Student: The target is a helix-turn-helix conjugative transposon-like domain-containing protein from Paenibacillus, or possibly one domain of it: MEKKVPQISLSEDEFIELLLLARQNNKEATLRLIQHFEDDILYLSKFINMPSEDAVQSIKLELLQLIKHGSYGCITSD

The starting binder is a nanobody: QVQLVESGGGLVQAEGSLRLSCLVSGDTSGALFIGWYRQAPGKQREFVARIDVFGRAYYADSVRGRFTISKDNSKKTLYLQMGSLQPEDTAVYYCRLFSYGDYWGQGTQVTVSS

The predicted pose of the binder on its target:
């Protein structure tokens, strides 16, 4: 089991690879992306009017939708 | 159907400054990040800076403290303010938008003379 010390950022190649894998429903890549964005998710959760854990989960779900489909709703075009 | 058009490149003396612009047209909803990459002659394209979906900026170690990435959503423009330029910063600089599609601009040449 590899211990991951939180870093400010992944290498760019690793970051892009995780995004592409997460789009293909790779669960490990998805978890690593959530971990990468964890501080941002926690920061934003403080501005949502709901219990903290529910706010965090809501942001995670929106992030995953964005990663997998590229946009909220994915149907809008010009 | 996203188009990215870079501008602002040119010839500059070492220790000089330049500001690059990237005009974004088309549907940018759902972007995960937008950023700058560069490719020097004989080298692979490398990351310079990006702004992610949370608005956080990231920088390559080689440019941290010298370059500042920013965007103006009302003008649909991404900027790269480059300061303390050195000859090793000479490269073609590319704008990249990573959304569901992965879009690149045509590049703008930056040449730093000693």
């Amino acid at each position: 089991m590899e211990k991951k010390v939180p870093q400010i950022s992944l290498s760019e190649d690793e970051f892009i690879e995780l995004l592409l894998l997460a789009r293909q429903n790779n669960k490990e890549a998805t978890l690593r992306l959530i971990q990468h964005f964890e501080d941002d998710i926690l920061y934003l959760s403080k501005f949502i009017n709901m219990p903290s854990e529910d706010a965090v989960q809501s942001i995670k779900l929106e992030l995953l939708q964005l990663i997998k489909h590229g946009s909220y709703g994915c149907i809008t075009s010009d | 159907q996203v188009q990215l058009v870079e501008s602002g490149g040119g010839l500059v003396q070492a220790e000089g400054s330049l500001r690059l612009s990237c005009l974004v047209s088309g549907d940018t909803s759902g972007a995960l990040f937008i950023g700058w990459y560069r490719q020097a002659p004989g080298k692979q394209r490398e990351f310079v800076a990006r702004i992610d979906v949370f608005g956080r900026a990231y920088y390559a170690d080689s440019v941290r403290g010298r370059f500042t990435i920013s965007k103006d959503n009302s003008k649909k423009t991404l900027y790269l303010q480059m300061g303390s330029l050195q000859p090793e910063d000479t490269a073609v600089y590319y704008c990249r938008l990573f959304s569901y599609g992965d879009y690149w601009g045509q590049g703008t040449q930056v040449t730093v003379s000693s």

Where do they meet?

Tutor: Mostly on the target's helices, where hydrophobic residues such as F15, L19, F37, L63 and L66 lie among charged E12, R23 and D40. The target loop around G70 also takes part. The nanobody uses its binding loops, CDR1, CDR2 and CDR3, plus framework residues Y37 and F47. Numbering is sequential along each chain, with no antibody scheme. Every structure and binding effect we discuss is a computational prediction, not a measurement. Each mutant is compared with the template, the best design so far.

Student: In the binder's CDR2, D52 rests against target F37, close to the like charge of target D40. What does D52S do?

Tutor: It ranks lower. Serine removes the charge but only grazes F37, which suggests that the packing is worth more than relief from repulsion.

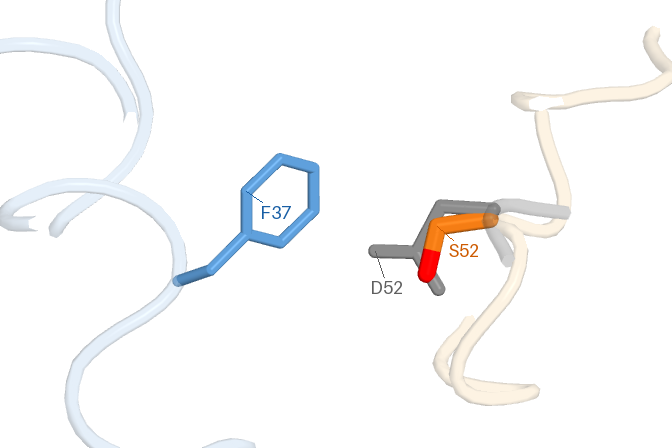
D52S beside target F37, with the old side chain gray, the new one orange and target residues blue. Each close-up shows one of several predicted models, with close polar atoms joined by dashes; some don't hold up in repeat predictions, and the text doesn't count them.

Student: Binder R50, also in CDR2, forms a salt bridge with target E12 and leans on target F15. What about R50N?

Tutor: Predicted binding is far weaker, and the model cannot place the nanobody reliably. Short, neutral asparagine probably replaces neither arginine's reach nor its charge.

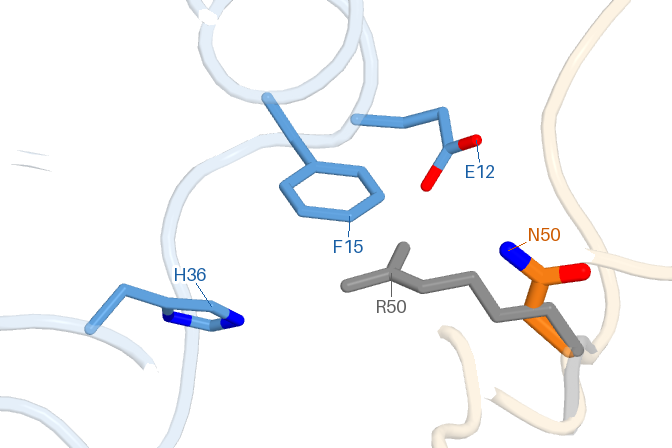
R50N laid onto the template's pose, with target E12, F15 and H36.

Student: And Y58V, where the CDR2 tyrosine lies against target H36?

Tutor: That swap is expected to hurt. There is no trustworthy pose to inspect, but valine may be too short to cover the histidine as a flat ring can.

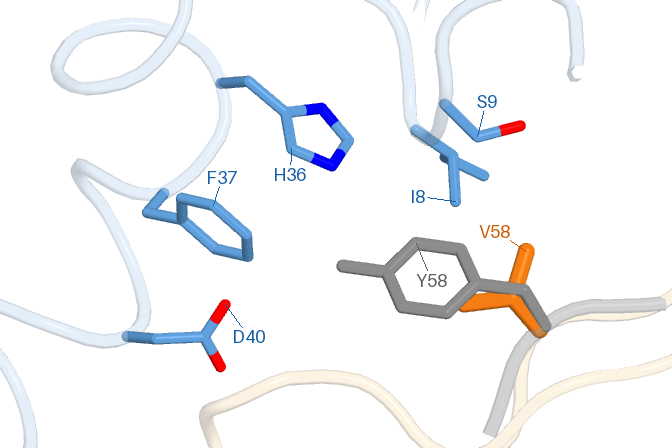
Y58V laid onto the template's pose, with target residues including H36, F37 and D40.

Student: Suppose A31N and R96F come together. A31 in CDR1 just brushes target L66 and G70, and R96 in CDR3 does the same with target E12 and I16.

Tutor: The mutant ranks far lower, and its placement is uncertain. Such light contacts don't explain so large a drop, and neither swap can be singled out.

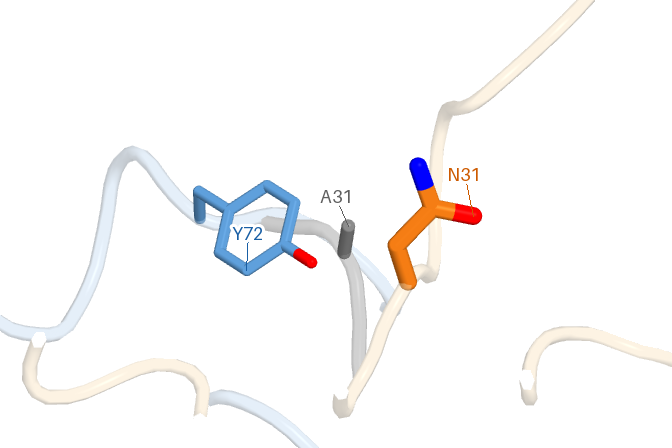
A31N with target Y72.

Student: F54 in CDR2 nestles among target F37, D40, L44 and L63. How does F54S fare?

Tutor: It is much less likely to bind, by the model, and no dependable pose emerges. A small polar serine would presumably leave this largely hydrophobic patch uncovered.

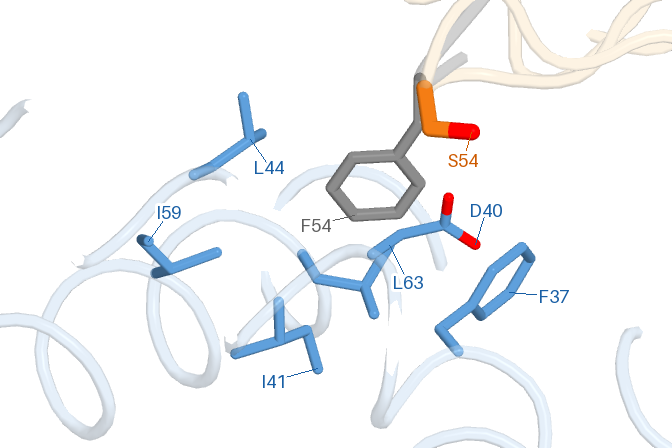
F54S laid onto the template's pose, with target residues including F37, D40, L44 and L63.

Student: What about F33M with R50S? F33 in CDR1 covers target F15, I16 and L19, while binder R50 pairs with target E12.

Tutor: The pair is predicted to bind far worse, with no settled pose. Losing the salt bridge could be enough, judging by R50N, so this says little about methionine itself.

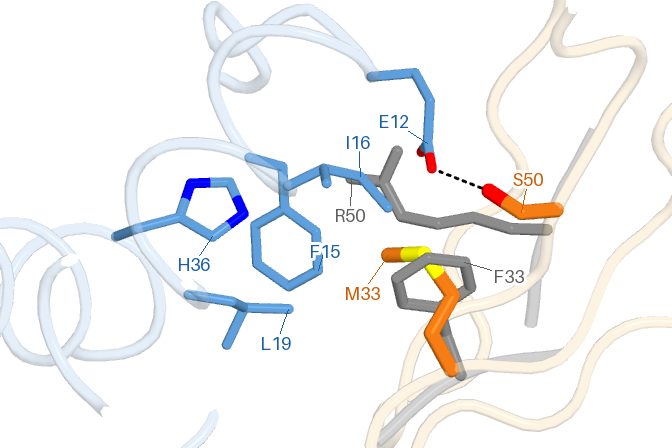
F33M and R50S with target E12, F15, I16, L19 and H36.

Student: G30 in CDR1 makes a backbone-to-backbone hydrogen bond with target G70, and S99 in CDR3 has a backbone hydrogen bond to target R23. What happens with G30F plus S99Y?

Tutor: Together they rank far lower. The model offers no firm arrangement. Bulky rings might keep these loops from bringing their backbones close to the target, though each swap's share is unknown.

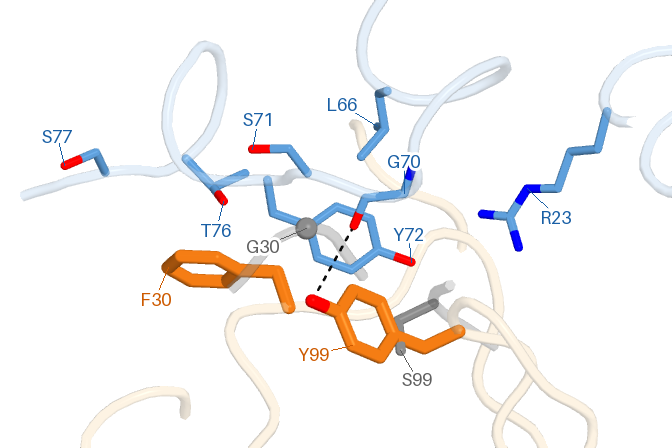
G30F and S99Y with target residues including R23, L66, G70 and Y72.

Student: R56 in CDR2 forms a salt bridge with target D40. What does R56K do?

Tutor: Predicted binding is weaker. Lysine keeps the bridge, but the pose shifts and binder D52 loses its packing against target F37. Arginine's length and broad, flat tip may matter as well as its charge.

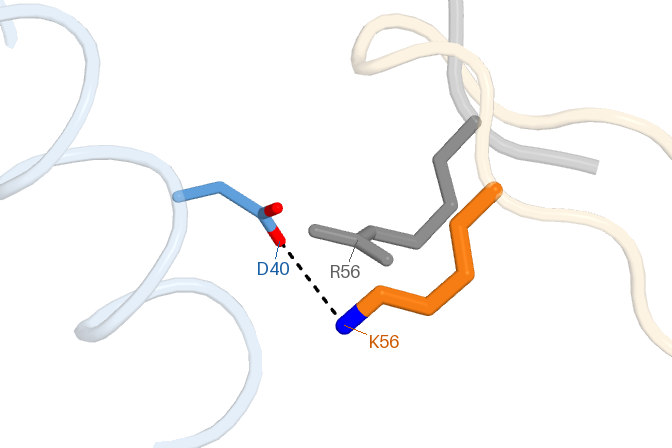
R56K with target D40.

Student: Back to binder F33, on target F15, I16 and L19. How about F33N alone?

Tutor: It is expected to hurt badly, and the complex can't be modelled with confidence. Those target side chains are all nonpolar, so a small polar amide is probably a poor substitute for the ring.

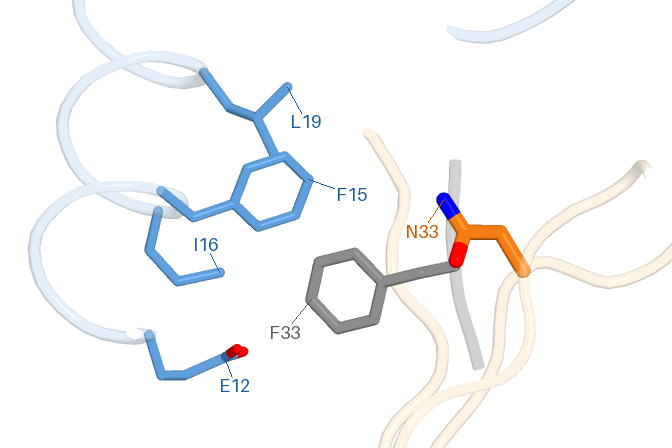
F33N laid onto the template's pose, with target E12, F15, I16 and L19.

Student: S29 in CDR1 only skims target G70 and S71. What comes of S29G?

Tutor: It ranks higher and becomes the template. The glycine itself hardly meets G70, but binder F98, over in CDR3, gains packing against target L20. Glycine's backbone freedom may let the nanobody settle more snugly, which would make the benefit indirect.

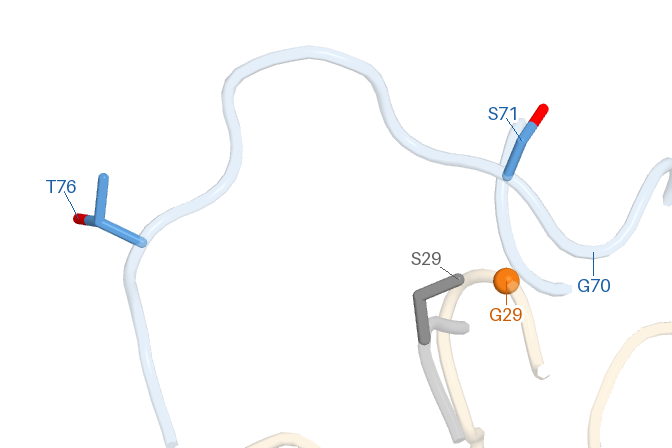
S29G with target G70, S71 and T76.

Student: On that template, what about D52E? The binder's aspartate again sits against target F37, near target D40.

Tutor: This mutant is predicted to bind better, so D52E is carried forward with S29G. Glutamate lies against target F15, H36 and F37 and hydrogen-bonds to H36, while binder V53 gains contact with F37. The like charge near D40 remains. Reach seems to be what counts, since the longer side chain adds packing where serine gives it up.

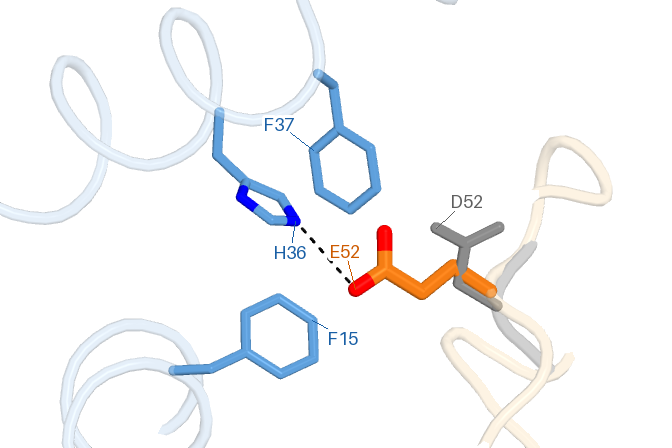
D52E with target F15, H36 and F37.

Student: Now take F54Y with Y100K. In this template, binder F54 contacts target F37, D40, I41, L44, I59 and L63. Y100 in CDR3 has a backbone hydrogen bond to target R23 and rests on target H69 and G70.

Tutor: Predicted binding is stronger, and both swaps join the template. Y54 keeps F37, D40, L44 and L63, though not I41 or I59. K100 keeps the R23 bond and G70, but not H69. The contacts don't account for the gain, and neither swap can take the credit alone.

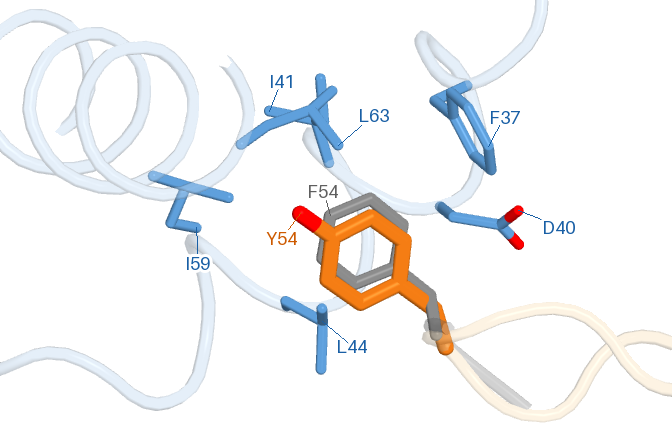
F54Y with target F37, D40, I41, L44, I59 and L63.

Student: What of S99F with K100L? Both binder positions have backbone bonds to target R23, and K100 also touches target G70.

Tutor: That mutant ranks far below the template. Both bonds survive and L100 adds contact with target H69, but the pose shifts. The loop may struggle to fit the new hydrophobic side chains, although the contacts show no clear cause.

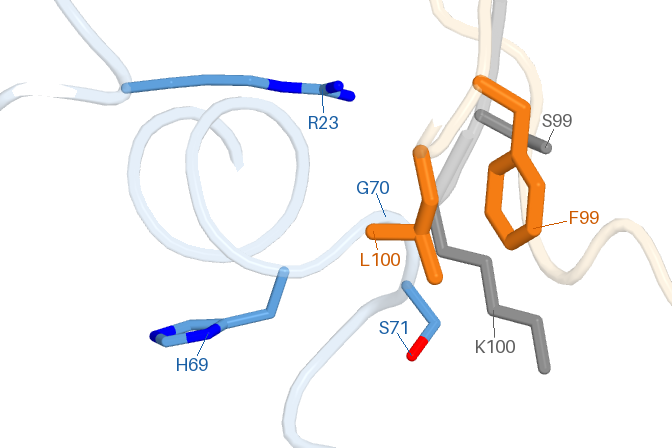
S99F and K100L with target R23, H69, G70 and S71.

Student: And S99L by itself, at that same backbone bond to target R23?

Tutor: It is less likely to bind, by the model. The R23 bond holds, but target G70 loses both its hydrogen bond with binder G30 and its packing with binder K100. Bulk at binder position 99 may disturb the nearby loops, which would also fit the mutants containing S99Y and S99F.

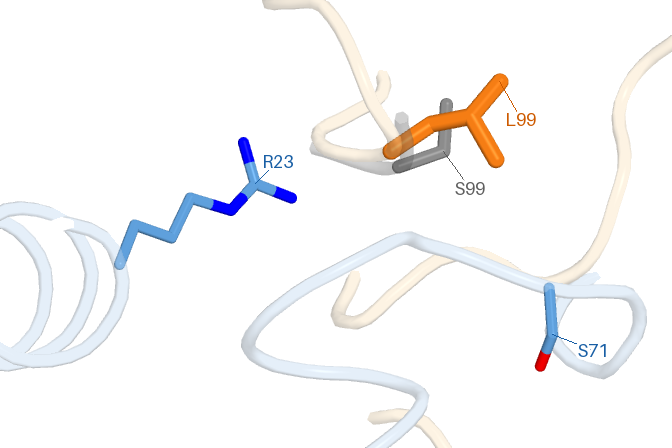
S99L with target R23 and S71.

Student: Binder Y58 still lies on target H36. How does Y58D do?

Tutor: Predicted binding is far weaker. Aspartate finds no lasting contact, and the bond between binder G30 and target G70 disappears. Binder R56 gains a hydrogen bond to the backbone of target H36, and binder R96 a salt bridge with target E12, but these apparently don't compensate. As with valine, the missing ring is a likely cause, and another negative charge near this acidic helix may add to the cost.

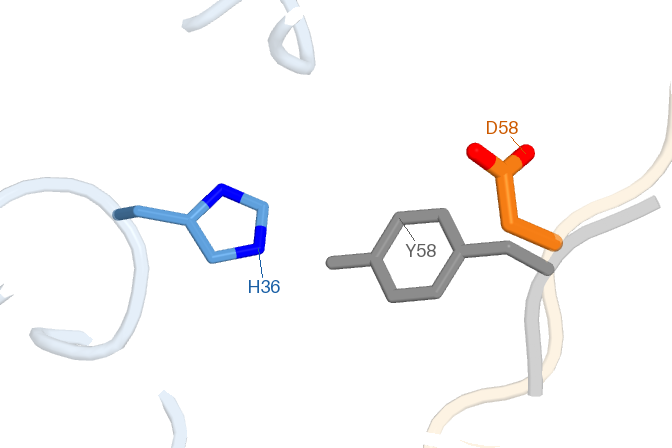
Y58D with target H36.

Student: Consider R50S with E52A. Binder R50 holds target E12 and F15, and binder E52 meets target F15, H36 and F37.

Tutor: The combination is expected to hurt greatly. The nanobody adopts a different pose, where S50 scarcely reaches target L44 and A52 has no consistent partner. The two long side chains probably help set the orientation, though their effects can't be separated here.

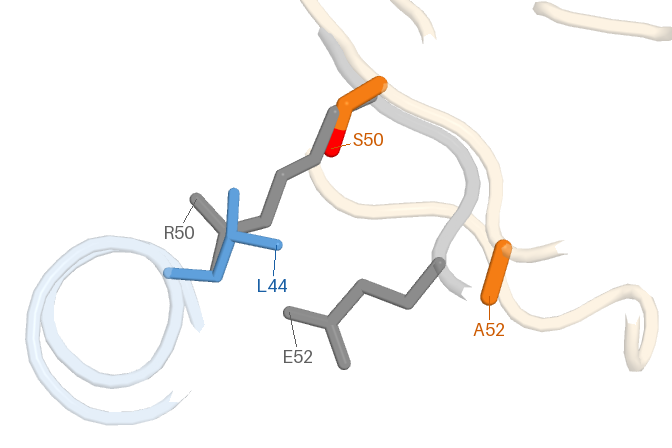
R50S and E52A with target L44, the template binder laid onto the new pose.

Student: And Y54V? The binder's tyrosine sits among target F37, D40, L44 and L63.

Tutor: It ranks far lower. Valine touches those same residues, so the partners alone don't explain it. It probably fills the space less fully than a ring, in keeping with the result for serine.

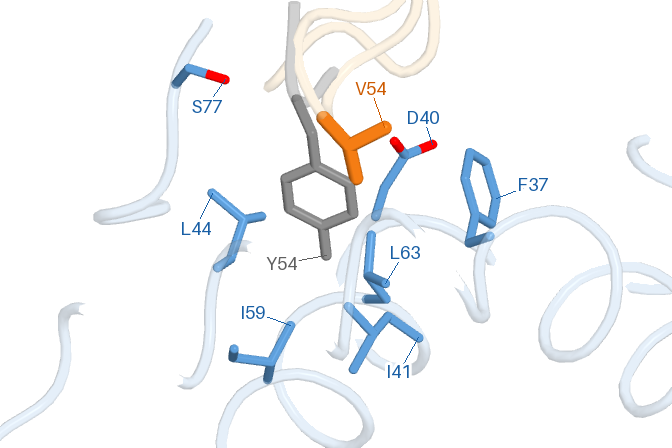
Y54V with target residues including F37, D40, L44 and L63.

Student: Which design comes out best overall?

Tutor: The one carrying S29G, D52E, F54Y and Y100K. It ranks far higher than the start, and its interface is predicted with confidence. Its sequence is: QVQLVESGGGLVQAEGSLRLSCLVSGDTGGALFIGWYRQAPGKQREFVARIEVYGRAYYADSVRGRFTISKDNSKKTLYLQMGSLQPEDTAVYYCRLFSKGDYWGQGTQVTVSS

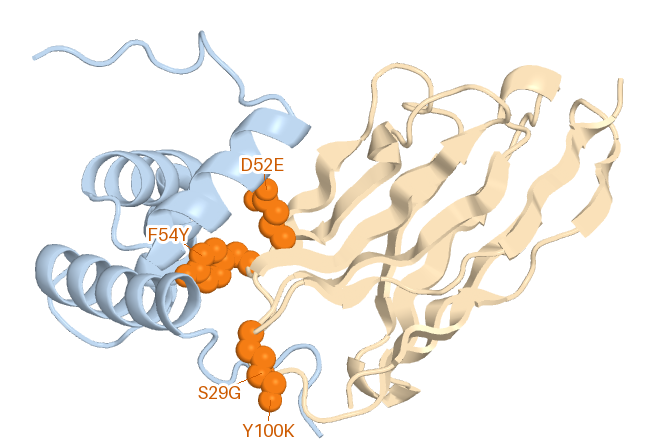
The whole final complex, with the target pale blue, the binder pale orange and side chains that differ from the start as orange spheres.

Student: So what does this target want from a binder?

Tutor: The predictions favor aromatic rings on its helices: binder F33 over target F15, I16 and L19, tyrosine or phenylalanine at binder 54 against target F37, L44 and L63, and binder Y58 on target H36. They also favor long charged side chains in CDR2, with R50 pairing with target E12, R56 with target D40, and E52 reaching target F15, H36 and F37.

Near target G70 and R23, where the hydrogen bonds involve backbone, they favor small binder residues: glycine at 29 and 30, and serine at 99. Lysine fits at binder 100, though the evidence there and at 30 comes only from paired swaps.

By the model, the things to avoid are trading the rings at binder 33, 54 and 58 for small side chains, shortening 50, 52 or 56, and adding bulk at 99, even when the swapped residue keeps its contacts.